User: What surface does this 66-residue minibinder cover on its target, a bacterial cupin?

Target: MASVARRIGLSLGMGLGMALAAALGAGSASAAGLSPKANGAILQEDIKWSSFPAFPQRAQLSVLVGDPSAAGPYVVRVSVPAGVKLMPHVHPEDRIYTVISGVFYIGIGDEFNPQRLVAYPPGSVIVLPGGTPHFHWARSGGYVTQVSGNGPLGIDYVNAEDDPRQKAHVH

Starting binder: SELRRLRLIAEQIIKDLAANKSDDKEILDNFRDPLKDTLKQVTNNPVDSEEKPQTIKKIEEALASM

Computed backbone of the complex, before any changes:
């Protein structure tokens, strides 16, 4: 019951496609008019990267869809250069990761532990429920993930000293 | 399968290593160490498949070229 109920509860309780479509319906009059004029697509060469205060200094974020600082659906890409670690942290919202390039090493837990990392090649899809402590590392070179969620996008580090916004432990 | 995931990981590391233009030790260790860990995981995988020795050979050749 508990294990089946958790899986079924996540699937059944969310009708995620329908709820997101309705939310997109309200906001997506503007999102349906997406930035690329020609066909509504965003080409990889046109993605604009910027720093993000909650990320280690060299990591970058690009907003493809929506506004991650506001309520509503968002799609972002995160580029993490070789060697960079994101120390244990939590997002309030559910996230769906798609590995775009490189190898994505991610571990579940509130302590950074390389033995708990699982490696995912490009094309992998990882569902991370909100409230789940996790960490990741560009261990075998840089990687890019695409992340979709329902904003606001939040990041809370398990240890405050790891939070780049406090500039205590950025490498 | 786990063996297939490990093969895809090894292949991606090798591909990214081949695209790497730096000989900086820290950058090269970012490839060498994960290849060694992947080699260990493949070697310890209990599946009896021809994919296993083929993957081991690919990783060993890549490590030897470094």
């Amino acid at each position: 019951m508990a294990s089946v109920a958790r899986r079924i509860g996540l699937s059944l309780g969310m009708g995620l496609g329908m709820a997101l479509a309705a939310a997109l319906g309200a906001g997506s009059a503007s999102a349906a008019g997406l930035s690329p004029k020609a066909n509504g697509a965003i080409l990889q060469e046109d993605i604009k990267w910027s720093s993000f205060p909650a990320f280690p200094q060299r990591a970058q974020l690009s907003v493809l869809v929506g506004d991650p600082s506001a309520a509503g659906p968002y799609v972002v890409r995160v580029s993490v250069p070789a060697g960079v670690k994101l120390m244990p942290h939590v997002h309030p919202e559910d996230r769906i990761y798609t590995v775009i390039s490189g190898v994505f090493y991610i571990g579940i837990g509130d302590e950074f532990n390389p033995q708990r990392l699982v490696a995912y090649p490009p094309g992998s899809v990882i569902v991370l429920p909100g409230g789940t402590p996790h960490f990741h590392w560009a261990r075998s070179g840089g990687y890019v993930t695409q992340v979709s969620g329902n904003g606001p996008l939040g990041i809370d580090y398990v240890n405050a000293e790891d939070d780049p916004r406090q500039k205590a432990h950025v490498h | 399968s786990e063996l297939r995931r490990l093969r895809l990981i090894a292949e991606q590391i090798i591909k990214d290593l081949a695209a790497n233009k730096s000989d900086d030790k820290e950058i090269l260790d970012n490839f060498r160490d994960p290849l060694k860990d992947t080699l260990k995981q493949v070697t310890n995988n209990p599946v009896d498949s021809e994919e296993k020795p083929q993957t081991i050979k690919k990783i060993e050749e890549a490590l030897a070229s470094m």

Reply: It covers a patch of strand and loop: the target's Ala119 to Pro122, Gly102 and Val103, and Arg139 to Gly141. The binder's first two helices make the contacts. All structures and outcomes here are computed predictions, and real binding may differ. Each mutant is compared with the reference, the best design so far.

User: I'm deciding whether to order D37Y. Does it bind better or worse than the start?

Reply: Far better, as predicted, so it becomes the reference. Asp37, on helix 2, forms a salt bridge with target Arg139, whereas tyrosine has no steady contact. Elsewhere, binder Asn30 gains target Arg139, binder Pro34 trades target Ser140 for Tyr105, and binder Ile9 loses target Val103. The benefit may come indirectly from these shifts.

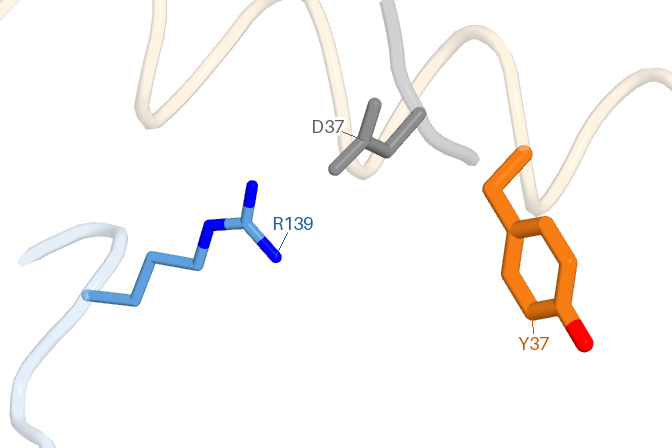
D37Y, with the old side chain gray, the new one orange and target Arg139 blue. Dashes in these pictures mark polar contacts in a single prediction; the text follows the consensus of the predictions, so the two can differ.

User: Is L8M an upgrade?

Reply: No, a large predicted downgrade. Both leucine and methionine rest against target Pro121 from helix 1, so the contacts don't explain it. Branched leucine may fit the ring better than a more flexible chain.

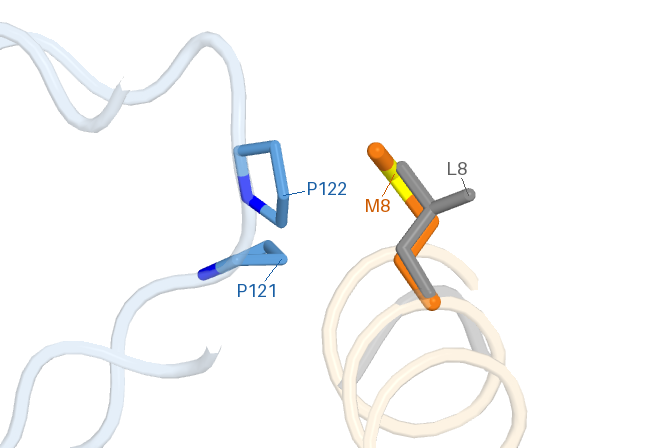
L8M beside target Pro121 and Pro122.

User: Say we engineer in Q12Y. Gain, loss, or no real change?

Reply: A large predicted loss. Gln12, on helix 1, lies against target Gly102, Val103 and Pro122. With tyrosine the binder cannot be placed reliably, perhaps because the ring is too bulky between these loops.

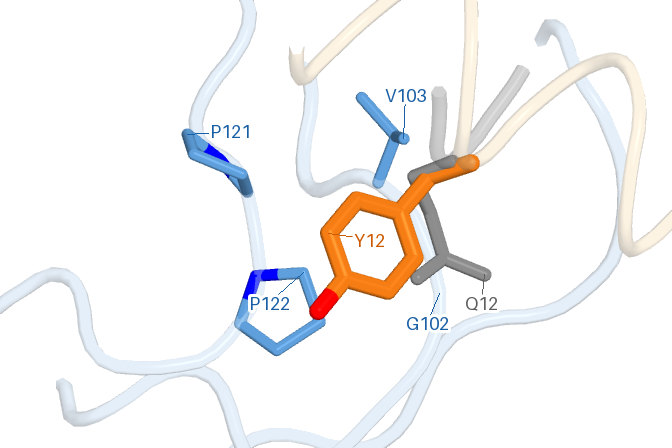
Q12Y with target Gly102, Val103, Pro121 and Pro122.

User: Would ordering I13F/D16L give me a better binder?

Reply: No, a much worse one is expected. On helix 1, Ile13 meets target Ser140, while Asp16 grazes target Gly102, Val103 and Ser140. The mutant has no convincing bound arrangement; added bulk or lost charge could be responsible.

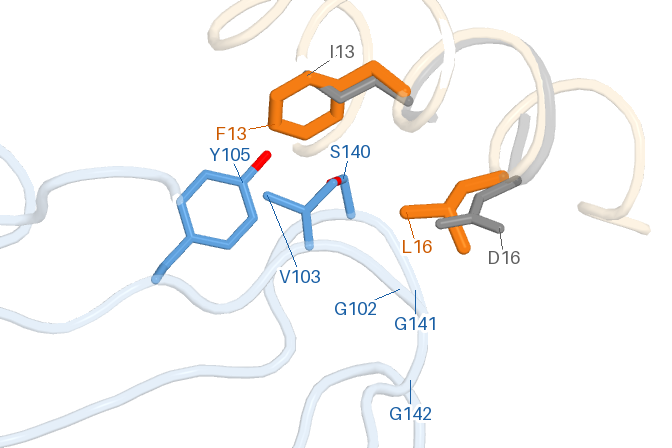
I13F/D16L laid onto the reference's pose, near target Gly102, Val103, Tyr105 and Ser140.

User: True or false: relative to the reference, I9M/N30Q would favor binding.

Reply: False; it is predicted to disfavor binding strongly. Binder Ile9 contacts target Ala119 and Pro121, and Asn30, on helix 2, contacts target Trp137 and Arg139. With both side chains lengthened, the binder's placement becomes uncertain, and neither change can be blamed alone.

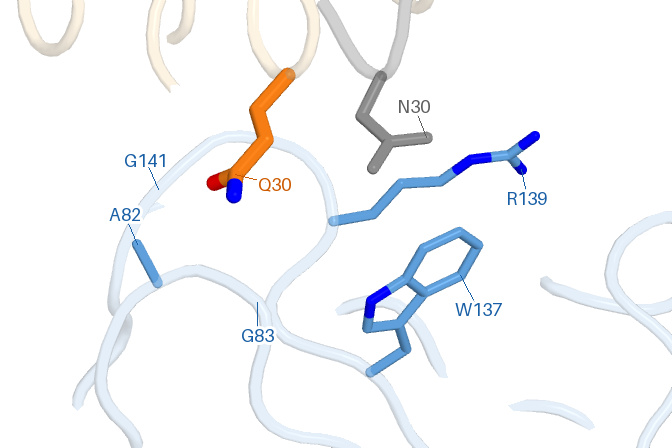
N30Q with target Ala82, Trp137 and Arg139.

User: Tell me whether N30K/F31L leaves binding better or worse.

Reply: Far worse in the prediction. In the reference, Asn30 meets target Trp137 and Arg139, and neighboring Phe31 meets target Ser140; the mutant finds no dependable fit. Lysine might repel the arginine, or the aromatic ring may be missed.

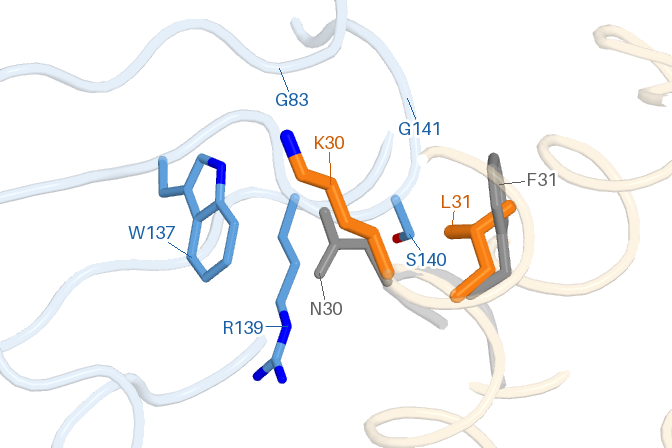
N30K/F31L laid onto the reference's pose, near target Trp137, Arg139 and Ser140.

User: I'm considering D16Q/F31H. Does it bind better or worse?

Reply: Worse; predicted binding drops sharply. Binder position 16 stays marginal, and His31 only skims target Ser140 and Gly141, where phenylalanine sits against the serine. Binder Arg5 and Ile9 gain contacts, but Gln12, Asn30 and Pro34 lose target Gly102, Arg139 and Tyr105, respectively, suggesting a looser helix 2.

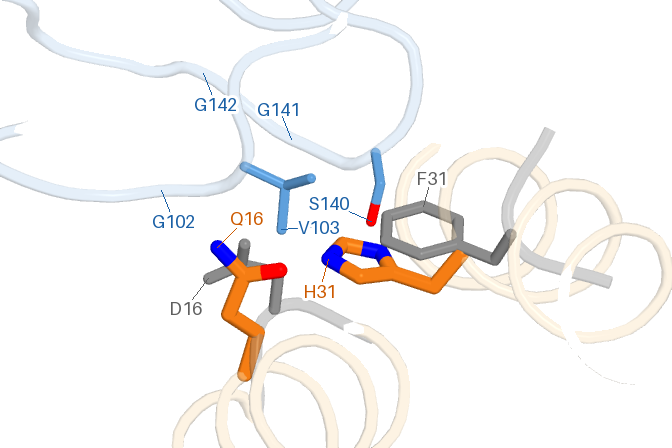
D16Q/F31H with target Gly102, Val103 and Ser140 to Gly142.

User: Is I9V an upgrade?

Reply: No, more of a predicted sidegrade, so the reference still carries only D37Y. The smaller valine, on helix 1, keeps target Ala119 and Pro121 and adds Val103 and Tyr120. Binder Arg5 also gains that tyrosine, but binder Asn30 loses target Arg139, and binder Pro34 swaps target Tyr105 for Ser140. These shifts may cancel.

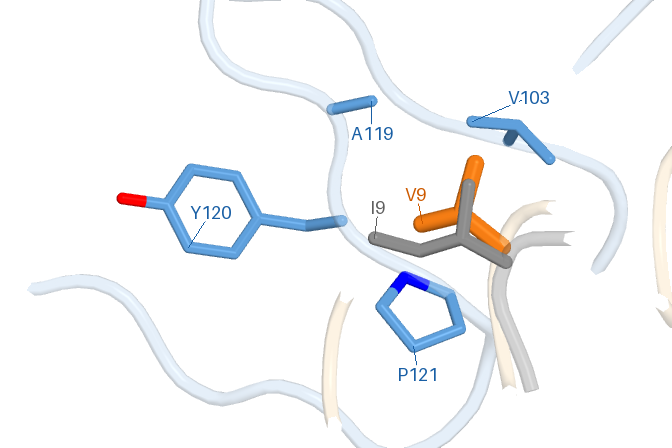
I9V with target Val103 and Ala119 to Pro121.

User: Say we introduce R5E. Gain, loss, or no real change?

Reply: A large computed loss. Arg5, on helix 1, hydrogen-bonds to the backbone of target Ala119, while the mutant has no well-defined docking. Glutamate reverses the charge and cannot donate that bond, a plausible cause.

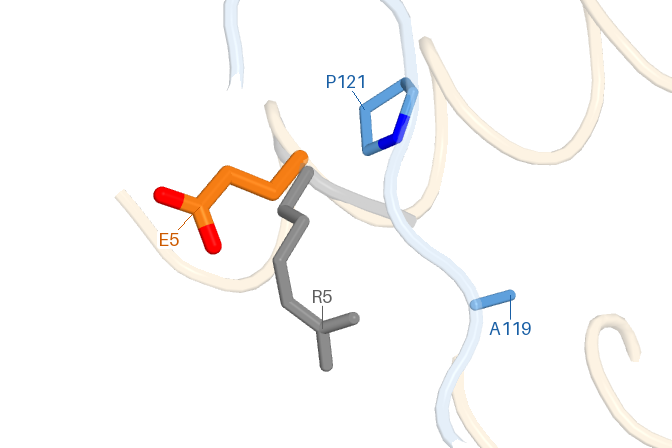
R5E laid onto the reference's pose, beside target Ala119 and Pro121.

User: Would I13H give me a better binder than I have now?

Reply: No, one predicted to be far worse. Binder Ile13 sits against target Ser140, and with histidine no trustworthy complex emerges. As the mutant containing I13F also fares badly, this spot may lack room for a ring.

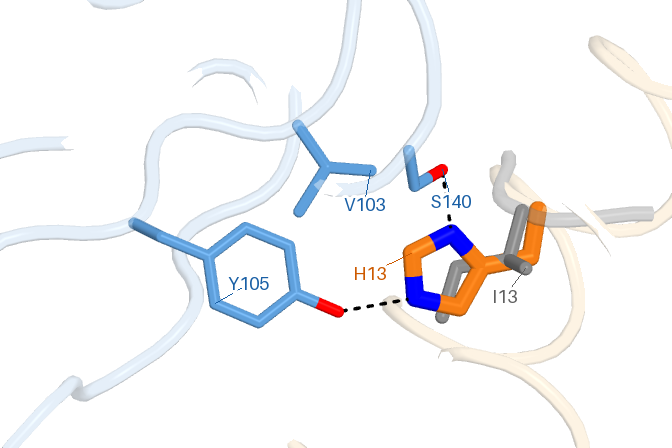
I13H with target Val103, Tyr105 and Ser140.

User: True or false: P34A would favor binding.

Reply: True, according to the prediction, and the reference becomes P34A/D37Y. Binder Pro34 leans on target Tyr105 and Arg139, whereas alanine just brushes Tyr105 and Ser140, so contacts don't explain the gain. Alanine may steady helix 2 by supplying the backbone hydrogen bond that proline cannot.

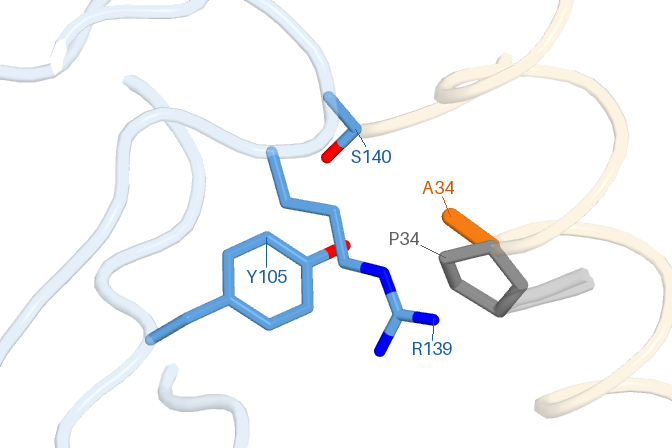
P34A with target Tyr105, Arg139 and Ser140.

User: Tell me whether N30D/F31Y leaves binding better or worse.

Reply: Neither; modelled binding looks about equal, and the reference stays. Binder position 30 still meets target Trp137, and position 31 still covers target Ser140 and Gly141. Both changes roughly preserve shape, which may be why they are tolerated.

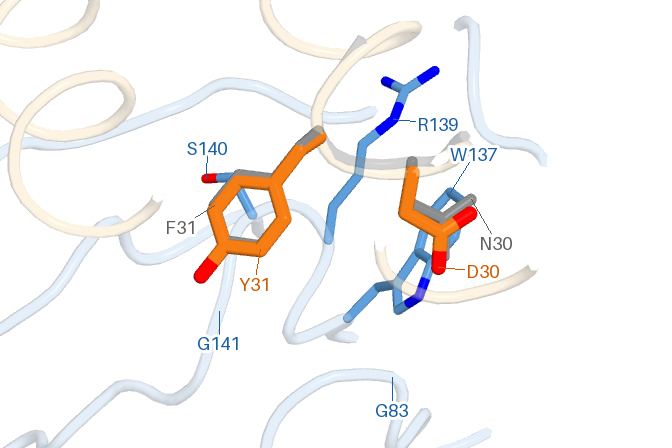
N30D/F31Y with target Trp137 and Arg139 to Gly141.

User: I'm deciding whether to order F31H by itself. Better or worse than the reference?

Reply: Worse; predicted binding drops. Binder Phe31 spans target Ser140 and Gly141, but histidine keeps only the serine. Glycine leaves its backbone exposed, and a smaller, more polar ring probably covers it less well.

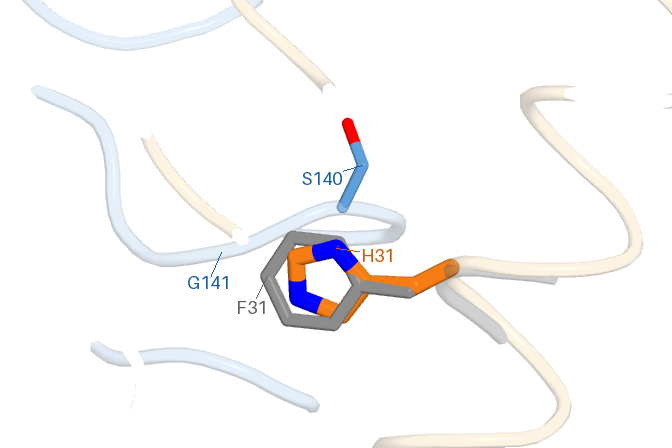
F31H beside target Ser140 and Gly141.

User: Is I9V/Y37D an upgrade?

Reply: Yes, a predicted upgrade, and both changes enter the reference. Binder Asp37 restores the salt bridge with target Arg139. Binder Val9 keeps target Ala119 and Pro121 and adds Tyr120, which binder Arg5 also gains. With binder Pro34 present, valine is neutral and tyrosine beats aspartate, so the benefit may depend on the pairing or on Ala34.

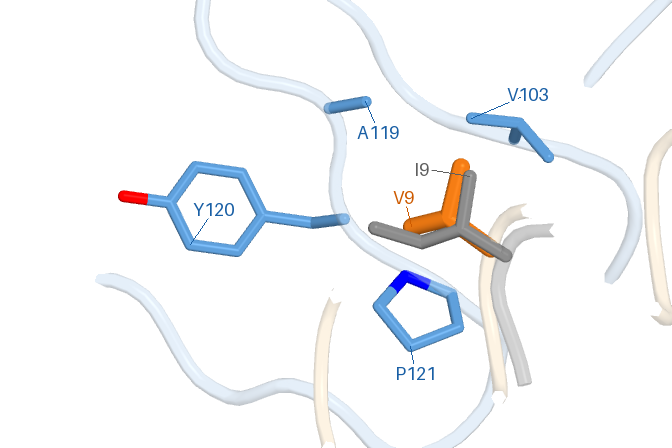
I9V beside target Val103, Ala119, Tyr120 and Pro121.

User: Say we engineer in N30D/S49N. Gain, loss, or no real change?

Reply: No real change is expected, so neither is kept. Binder Asp30 retains target Trp137 but lacks asparagine's contact with Arg139, despite its opposite charge. Position 49, in a binder loop, makes no lasting contact either way.

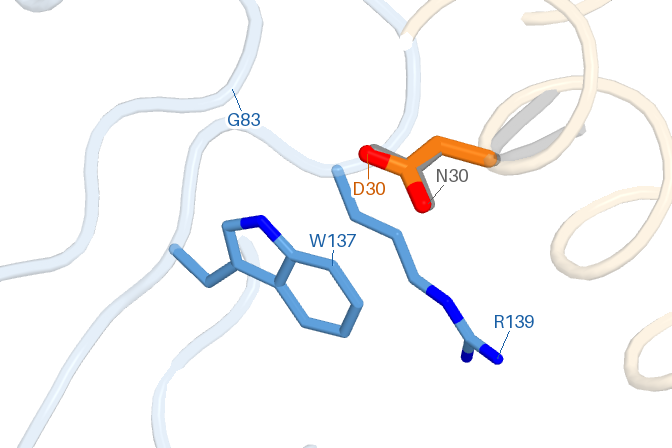
N30D with target Gly83, Trp137 and Arg139.

User: Would ordering A64K give me a better binder?

Reply: No, an equivalent one by prediction, and the reference stands. On helix 3, neither alanine nor lysine engages the target steadily, which probably explains it.

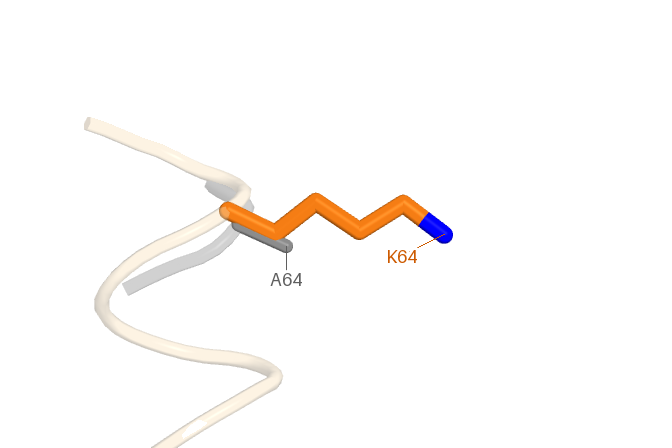
A64K, with no target residue close enough to be drawn.

User: Which design comes out best overall?

Reply: The one carrying I9V/P34A relative to the start, with Asp37 restored. It is predicted to bind far better than the start, with a confidently modelled interface.

Final binder: SELRRLRLVAEQIIKDLAANKSDDKEILDNFRDALKDTLKQVTNNPVDSEEKPQTIKKIEEALASM

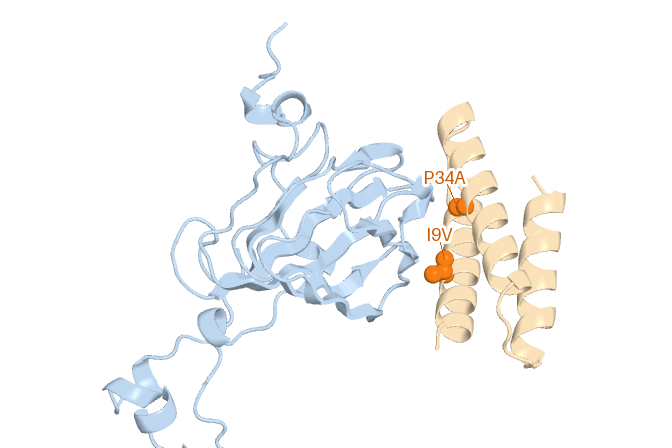
The final complex, with the target pale blue, the binder pale orange and the I9V/P34A side chains as orange spheres.

User: What does this target want from a binder?

Reply: On helix 1, the predictions favor Arg5 bonding to the backbone of target Ala119, Leu8 against target Pro121, and a compact branched residue at 9 along target Ala119 to Pro121. Binder Gln12 suits the space by target Gly102, Val103 and Pro122, and binder Ile13 suits target Ser140.

On helix 2, they favor asparagine or aspartate at 30 beside target Trp137, phenylalanine or tyrosine at 31 over target Ser140 and Gly141, and alanine rather than proline at 34. Binder Ile27 touches target Ala82 but is untested. Binder Asp37 pairs with target Arg139, though its value appears to depend on context.

They disfavor glutamate at binder position 5, methionine at 8, rings at 12 or 13, and histidine at 31. I9M/N30Q and N30K/F31L are also pairs to avoid, although their individual effects remain unresolved.